# Fitting a nanobody to an Smr domain, swap by swap

The surface this nanobody covered was a stretch of β-sheet and an adjoining loop on an Smr domain-containing protein from Alkalibaculum bacchi. Leucines, isoleucines and a valine gave it a greasy middle, bordered by charged side chains.

Target: MDNSLEVDLHGMTVMEARSFLQKVFKNLSINITEVVVIHGNNRGDKLANMVRKDFKHKRIDRKILSLNGGITILRLKMDY

Starting nanobody: QVQLQESGGGLVQAGGSLRLSCAASGQTSGIYEMGWFRQAPGKEREFVALILIRTGRAYYADSVQGRFTISRDNAETTVYLQMNSLKPEDTAVYYCAAQVLYGDTISEPKIYWGQGTQVTVSS

Structure prediction before any mutation:
Amino acid sequence: MDNSLEVDLHGMTVMEARSFLQKVFKNLSINITEVVVIHGNNRGDKLANMVRKDFKHKRIDRKILSLNGGITILRLKMDY
Amino acid sequence: QVQLQESGGGLVQAGGSLRLSCAASGQTSGIYEMGWFRQAPGKEREFVALILIRTGRAYYADSVQGRFTISRDNAETTVYLQMNSLKPEDTAVYYCAAQVLYGDTISEPKIYWGQGTQVTVSS
Repeated sequence: MDNSLEVDLHGMTVMEARSFLQKVFKNLSINITEVVVIHGNNRGDKLANMVRKDFKHKRIDRKILSLNGGITILRLKMDY
Repeated sequence: QVQLQESGGGLVQAGGSLRLSCAASGQTSGIYEMGWFRQAPGKEREFVALILIRTGRAYYADSVQGRFTISRDNAETTVYLQMNSLKPEDTAVYYCAAQVLYGDTISEPKIYWGQGTQVTVSS
């Protein structure tokens, strides 16, 4: 069964959001198969770029663009 | 490729309801997200709702939150938009969209669009 976790970064600075996302992944349950990141499009896409281009974690299988440009889907490895 | 067929549009009085359907056909196994956009005359196309196909998690534009519900069926790649408490400002052509996962790239996703269905809400 696929389980998703929603993470809302809206309103954070890039540094705050990166730190928050790192903490989320540090404590991420093995049962979660996707992380839906809400980052918005405000402020020149800086949060979006951090999530899509800069943020890395070994559990991430791929990063998927959403039909909503303020959302990025982080699909996780099944065997982790 | 993916083909999208919308249905269910029409004319309704303010406060009324409509249910839109979008059936996907073709190579549908790669669809990870489906949703609805709308475009009123003289305005840009705007996001309305989306659903993640694998989990069923749904997201809505603020302007429709609490009034519209997106859902999917289990057997067919079909999504629905239940539109309740309709307002004249909901008048638009509603477009179904599907986003298909190709390889590992995050850039330039392939988006398929339906031809649109007119929703007109009279006051």

Residues are numbered sequentially along each chain, not by an antibody scheme. All structures and binding effects here are model predictions, and experiments might show something different.

A script chose the swaps, all in the nanobody. Each mutant was built on and compared with the reference, the top design up to that point, beginning with the starting nanobody.

## 1. p.Glu33Ile + p.Gln99Leu + p.Ile111Phe

Glu33 in CDR1 hydrogen-bonded to the target's Ser66 and Leu67 backbone, and Gln99 in CDR3 to its Leu65 backbone. Both touched Leu67, as did the binder's Ile111.

Predicted affinity decreased sharply, and the complex could not be modelled reliably. Hydrophobic side chains cannot replace those hydrogen bonds, so backbone groups may have been left without partners.

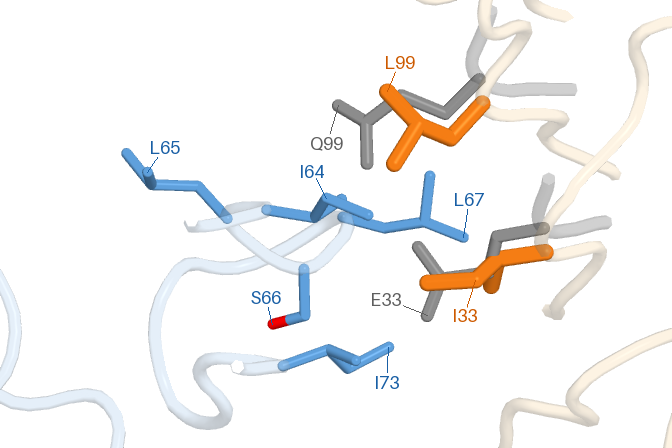
The p.Glu33Ile and p.Gln99Leu swaps near Leu65, Ser66 and Leu67, with old side chains gray, new ones orange and target residues blue. Throughout, dashed lines are the polar contacts of just the one model drawn; the discussion ignores those that don't recur across predictions.

## 2. p.Leu50Thr + p.Leu52Glu + p.Asp104Glu

In CDR2, Leu50 rested against the target's Asn68 and Leu52 against its Ile73. Asp104 in CDR3 formed a salt bridge with the target's Arg62.

This mutant had much lower predicted affinity and no dependable pose. Placing a charge against hydrophobic Ile73 was one plausible cost.

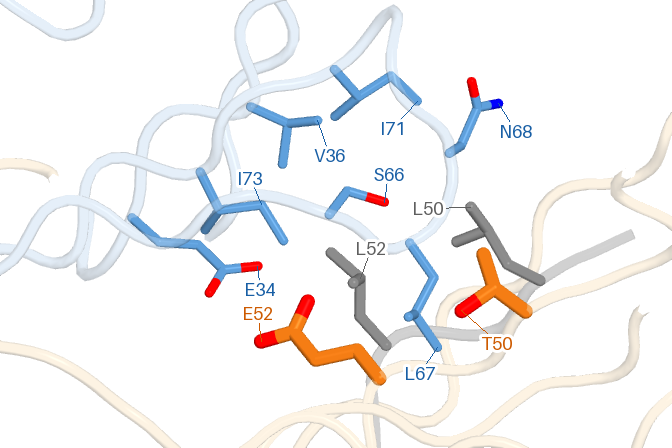
The p.Leu50Thr and p.Leu52Glu swaps beside the target's Asn68 and Ile73.

## 3. p.Tyr32Phe + p.Arg57Thr + p.Ala97Gln

Tyr32 in CDR1 covered the target's Ile64 and Ile73 and hydrogen-bonded to its Leu65 backbone. Arg57 in CDR2 bonded to the target's Ser4 and Glu6, while Ala97 in CDR3 touched its Leu67.

A large decrease in predicted affinity followed, with the binder's placement uncertain. Glutamine may have crowded the space alanine had filled, though no swap was isolated.

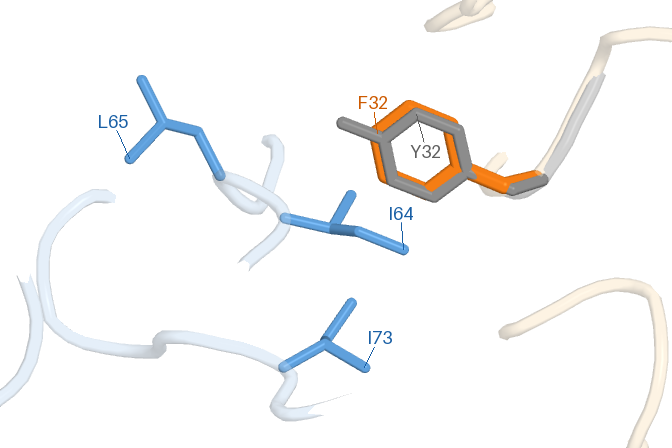
The p.Tyr32Phe swap, laid onto the reference's pose, with the target's Ile64, Leu65 and Ile73.

## 4. p.Arg54Tyr + p.Ala97Val + p.Gln99Phe

Arg54 in CDR2 paired with the target's Asp2 but also sat near its positive Arg75. Ala97 and Gln99 met the target's Leu67, with Gln99 also bonding to the Leu65 backbone.

Predicted affinity was far lower, and no trustworthy pose emerged. Extra bulk beside Leu67 and the loss of glutamine's hydrogen bond were both possible causes.

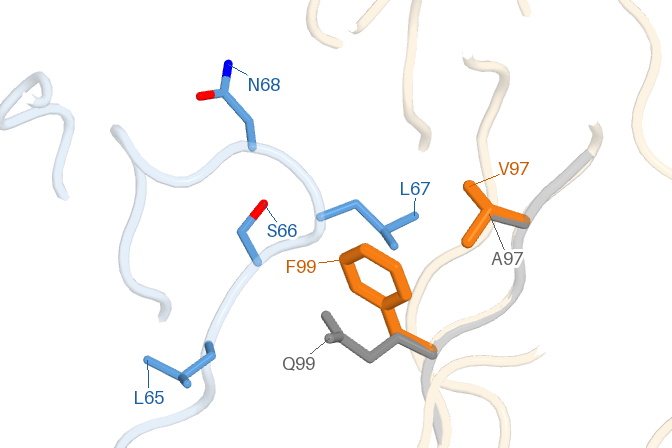
The p.Gln99Phe and p.Ala97Val swaps, laid onto the reference's pose, near target residues Leu65 to Asn68.

## 5. p.Arg54Gln + p.Asp104Trp

These swaps replaced two salt-bridging residues: Arg54, paired with the target's Asp2, and Asp104, paired with its Arg62.

Predicted affinity was essentially unchanged, so the reference stayed. Gln54 found no lasting partner, and Trp104 only grazed Arg62. Both bridges seemed dispensable, perhaps because water competes well for charges at an interface's edge.

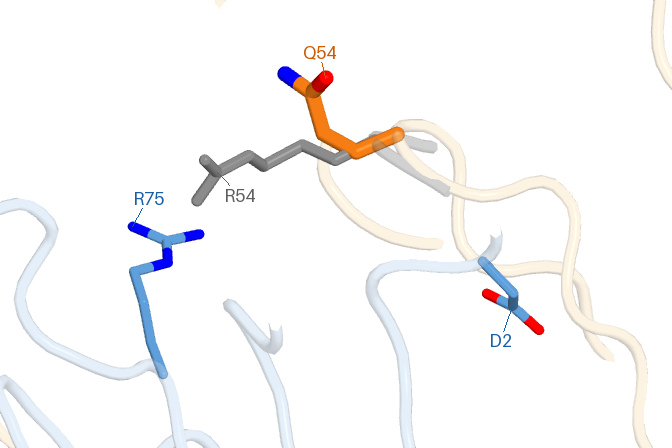
The p.Arg54Gln swap with the target's Asp2 and Arg75.

## 6. p.Tyr32Gly + p.Tyr59Asp

Tyr32 lay over the target's Ile64 and Ile73. Tyr59 in CDR2 lay across its Val36 and Ile71 and hydrogen-bonded to Glu6.

Predicted affinity decreased steeply, leaving no credible pose. Aspartate at 59 would strip cover from hydrophobic residues and bring negative charge toward Glu6, while glycine may have loosened CDR1.

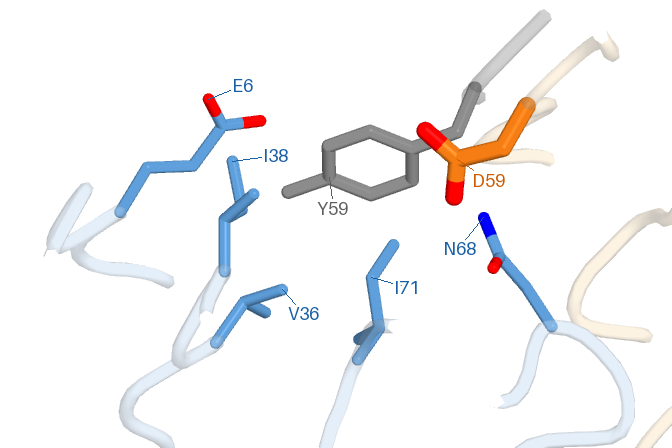
The p.Tyr59Asp swap among the target's Glu6, Val36, Ile38 and Ile71.

## 7. p.Tyr32Ser + p.Arg57Asn

Tyr32 supplied the ring over the target's Ile64 and Ile73, and Arg57 the hydrogen bonds to its Ser4 and the salt bridge to Glu6.

Predicted affinity held about level, and neither swap was kept. Ser32 only brushed Ile64, and Asn57 retained a hydrogen bond to Ser4 without the bridge. The binder's Leu50 gained contact with the target's Leu67, possibly compensating. Neither original side chain appeared essential.

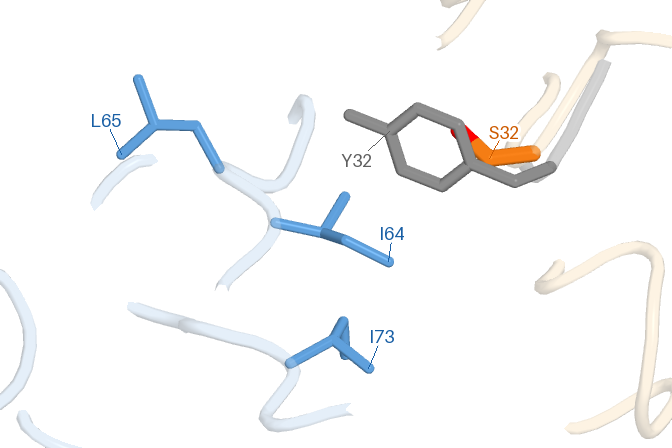
The p.Tyr32Ser swap facing the target's Ile64, Leu65 and Ile73.

## 8. p.Tyr32Lys + p.Pro109Arg

Tyr32 leaned on the target's Ile64 and Ile73, and Pro109 in CDR3 on its Leu65.

The pair gave much lower predicted affinity and an unresolved binding position. Since serine had been tolerated at 32, losing the ring was an unlikely explanation by itself. Charges against hydrophobic residues, or the loss of proline's rigidity, seemed likelier.

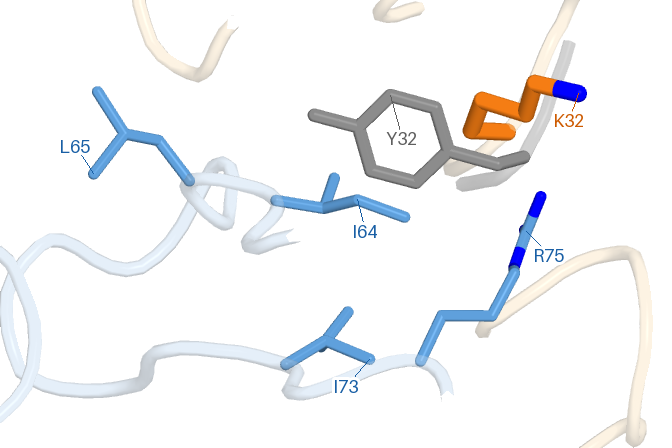
The p.Tyr32Lys swap near the target's Ile64, Ile73 and Arg75.

## 9. p.Glu33Gln + p.Thr55Ser

Glu33 bonded to the target's Ser66 and Leu67 backbone. Thr55 in CDR2 touched its Asp2 and Ser4 and hydrogen-bonded to Glu34.

Predicted affinity increased, and this mutant became the reference. Gln33 now bonded to the backbones of both Leu65 and Leu67, while Ser55 only skimmed Ser4 and Glu34. An amide can donate as well as accept hydrogen bonds, which probably suited the exposed backbone, though the swaps were not tested separately. Nearby, the binder's Leu50 picked up contact with Leu67 while Ala97 and Gln99 lost it.

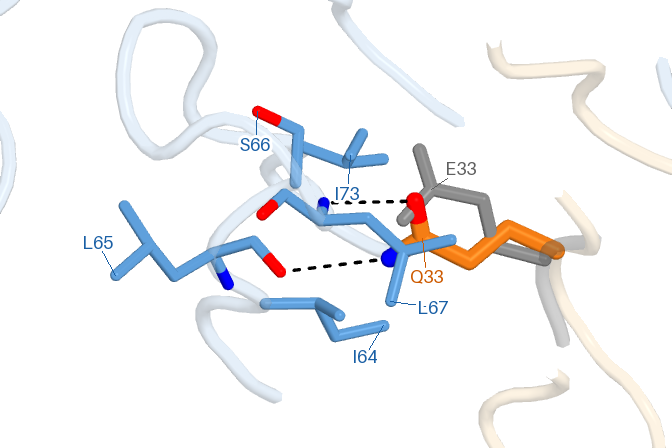
The p.Glu33Gln swap alongside the target's Leu65, Ser66 and Leu67.

## 10. p.Leu50Ser + p.Ser55Ile

Leu50 now nestled against the target's Leu67 and Asn68, whereas Ser55 made only glancing contact with its Ser4 and Glu34.

Predicted affinity was far lower, with no reliable pose to inspect. Serine may have left a gap beside Leu67, and isoleucine may have fitted poorly among polar neighbours.

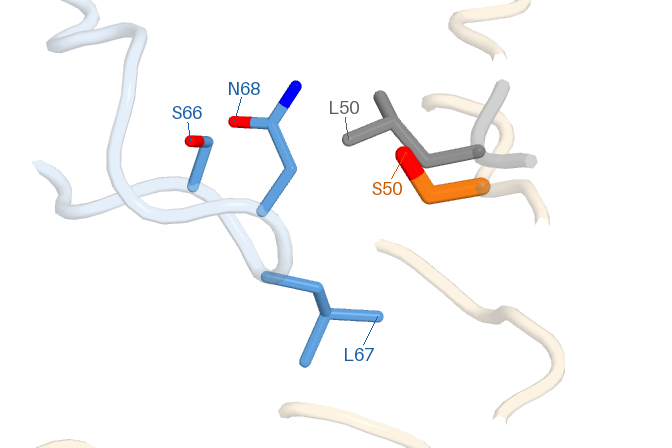
The p.Leu50Ser swap next to the target's Ser66, Leu67 and Asn68.

## 11. p.Gln33Phe + p.Tyr102Leu + p.Asp104Glu

Gln33 held the target's Leu65 and Leu67 backbones. In CDR3, Tyr102 and Asp104 bonded to its Arg62 through their own backbones.

Predicted affinity decreased heavily, and the model could not settle on a complex. Backbone bonds can survive a side-chain change, so suspicion fell mainly on Phe33, whose ring could not replace the amide's bonds.

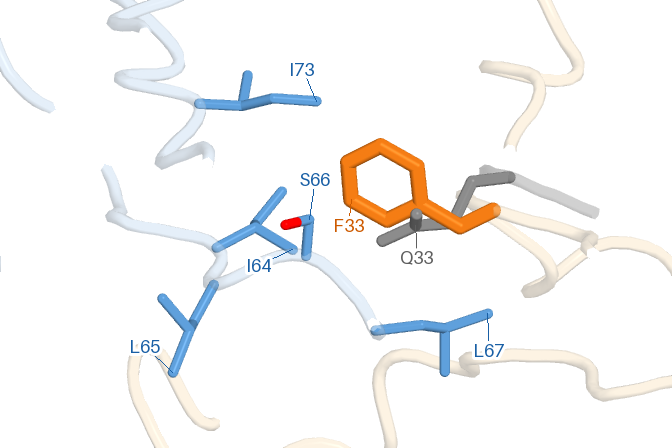
The p.Gln33Phe swap by the target's Leu65, Ser66 and Leu67.

## 12. p.Thr105Arg + p.Ser107Arg + p.Ile111Val

In CDR3, Thr105 lightly touched the target's Asp61 and Arg62, Ser107 grazed Arg62, and Ile111 pressed against Leu67.

Predicted affinity was higher, and all three swaps entered the reference. Arg105 lay against Asp61 and Arg62 and formed a salt bridge with Asp61. Arg107 remained peripheral, and Val111 kept the Leu67 contact. The new bridge was the likeliest benefit, despite Arg62's nearby positive charge and the loss of Asp104's backbone bond.

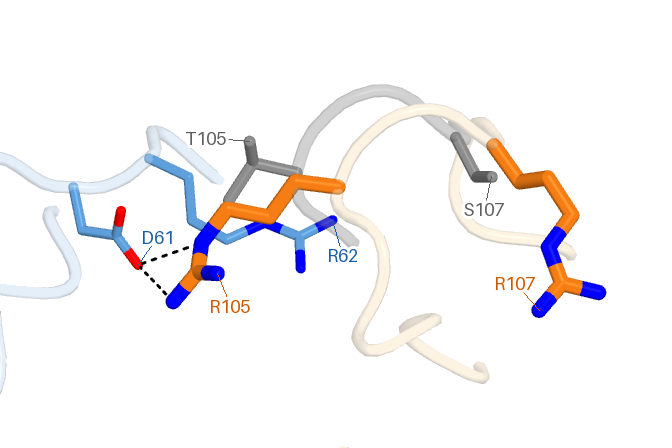
The p.Thr105Arg and p.Ser107Arg swaps with the target's Asp61 and Arg62.

## 13. p.Arg54His + p.Ser55Gln + p.Leu101Glu

Arg54 rested on the target's Asp2, Ser55 skimmed its Ser4 and Glu34, and Leu101 in CDR3 sat against its Ile64.

Predicted affinity decreased greatly. Yet Glu101 formed salt bridges with the target's Arg62 and Arg75 while still touching Ile64, and Gln55 bonded to Glu34. His54 hardly reached Asp2. Perhaps the new bonds could not repay dehydrating a charge beside Ile64, or two losses elsewhere: Arg57's bond to the target's Ser4 backbone and Tyr59's contact with its Val36.

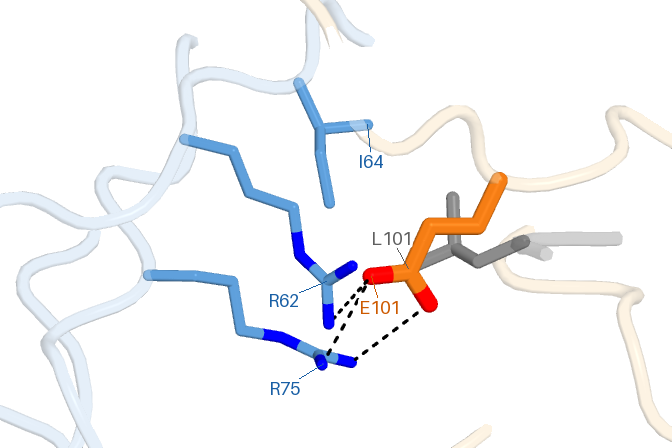
The p.Leu101Glu swap among the target's Arg62, Ile64 and Arg75.

## 14. p.Leu50Asp + p.Val111Ala

Both Leu50 and Val111 touched the target's Leu67, and Leu50 also met Asn68.

The result was much lower predicted affinity. Asp50 bonded to the Asn68 backbone, but neither new residue maintained contact with Leu67, and the binder's Gln33 lost its bond to Leu65. A polar bond was apparently a poor trade for enclosing that leucine.

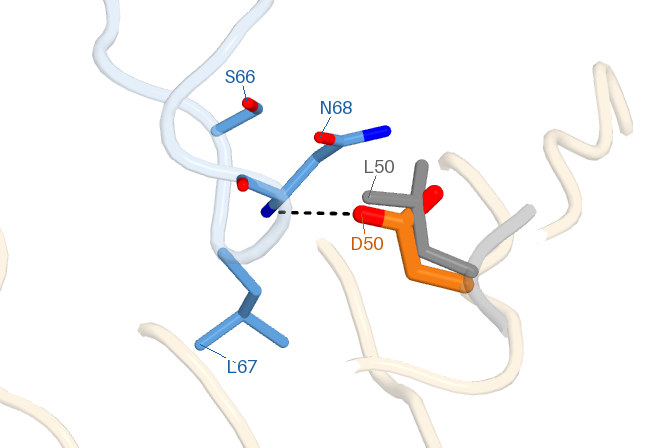
The p.Leu50Asp swap beside the target's Leu67 and Asn68.

## 15. p.Tyr32Ile + p.Leu101Ile

In this reference, Tyr32 touched the target's Ile64, Ile73 and Arg75 and hydrogen-bonded to Glu34. Leu101 also met Ile64.

There was no clear change in predicted affinity, and the reference stood. Both isoleucines touched Ile64, with Ile101 also reaching Arg62. Keeping hydrophobic cover on Ile64 may have been enough, even though the binder's Gln99 lost its bond to Leu65.

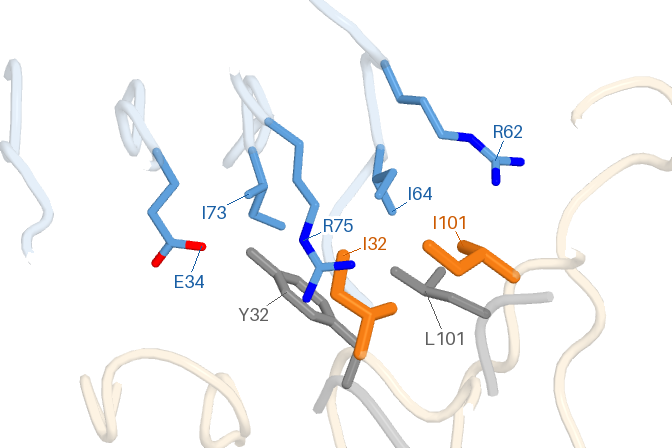
The p.Tyr32Ile and p.Leu101Ile swaps around the target's Arg62, Ile64 and Ile73.

## 16. p.Tyr102Phe + p.Val111Ile

Tyr102 bonded through its backbone to the target's Arg62, and Val111 sat against its Leu67.

Predicted affinity stayed about the same, so these swaps were not carried forward. Phe102 only brushed Arg62, while Ile111 preserved the Leu67 contact. Either branched side chain seemed adequate at 111.

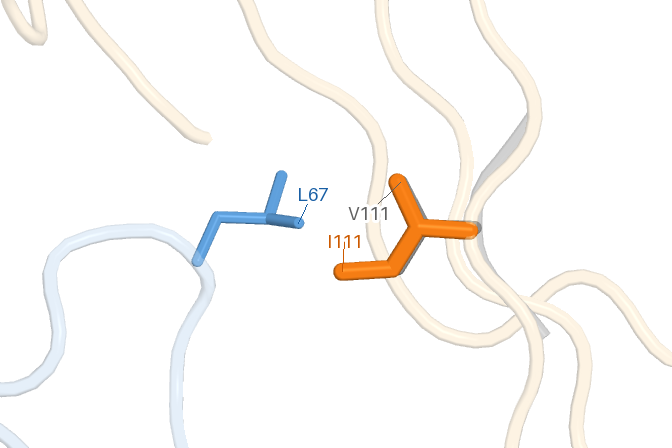
The p.Val111Ile swap against the target's Leu67.

## 17. p.Tyr32Phe + p.Arg54Ser

Tyr32 contacted the target's Ile64, Ile73 and Arg75 and bonded to Glu34. Arg54 touched its Asp2, without a salt bridge.

Predicted affinity increased, making this the new reference. Phe32 still covered both isoleucines, Ser54 made no persistent contact, and the binder's Ser55 gained a hydrogen bond to Glu34. Shedding the hydroxyl or the long arginine may have eased the fit near Glu34 and Arg75, but neither swap could be credited alone.

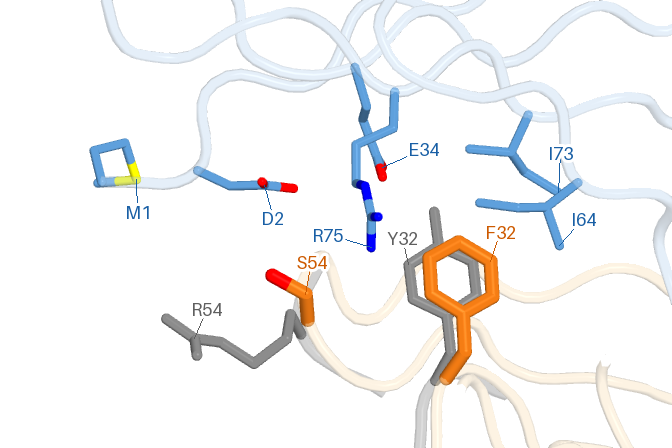
The p.Tyr32Phe and p.Arg54Ser swaps near the target's Asp2, Glu34, Ile64 and Ile73.

## What this target wants

The best design combined the swaps of mutants 9, 12 and 17, and its predicted affinity was far higher than the starting nanobody's, with a confidently modelled interface.

Final nanobody: QVQLQESGGGLVQAGGSLRLSCAASGQTSGIFQMGWFRQAPGKEREFVALILISSGRAYYADSVQGRFTISRDNAETTVYLQMNSLKPEDTAVYYCAAQVLYGDRIREPKVYWGQGTQVTVSS

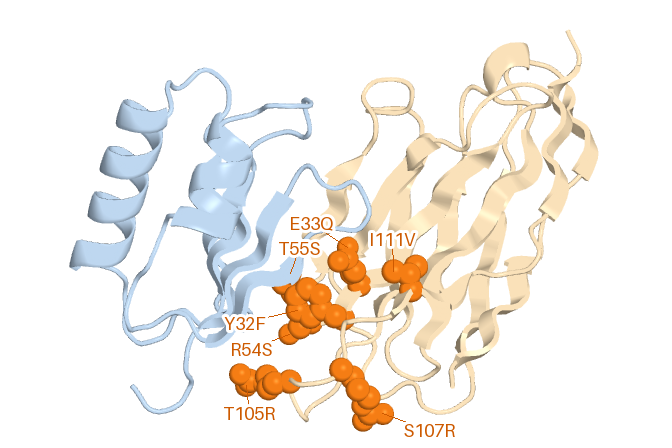
The final complex, target pale blue and binder pale orange, with side chains that differ from the start as orange spheres.

The predictions favored hydrophobic cover for the target's Leu67, from the binder's Phe37, Leu50 and valine or isoleucine at 111. Beside it, the amides of Gln33 and Gln99 satisfied the target's backbone at Leu65 and Leu67. Across the sheet, the binder's Phe32, Leu52, Tyr59 and Leu101 covered the target's Val36, Ile38, Ile64, Ile71 and Ile73, although position 32 tolerated smaller residues.

At the rim, the favored design paired the binder's Ser55 with Glu34, Arg57 with Ser4 and Glu6, and Arg105 with Asp61. Salt bridges from binder positions 54 and 104 appeared optional.

Because swaps always came in groups, the warnings are inferences. The predictions argued against hydrophobic residues at binder positions 33 and 99, larger ones at 97, small polar ones at 50, and charges at 52, 59 or 101, where the binder met the target's greasy middle.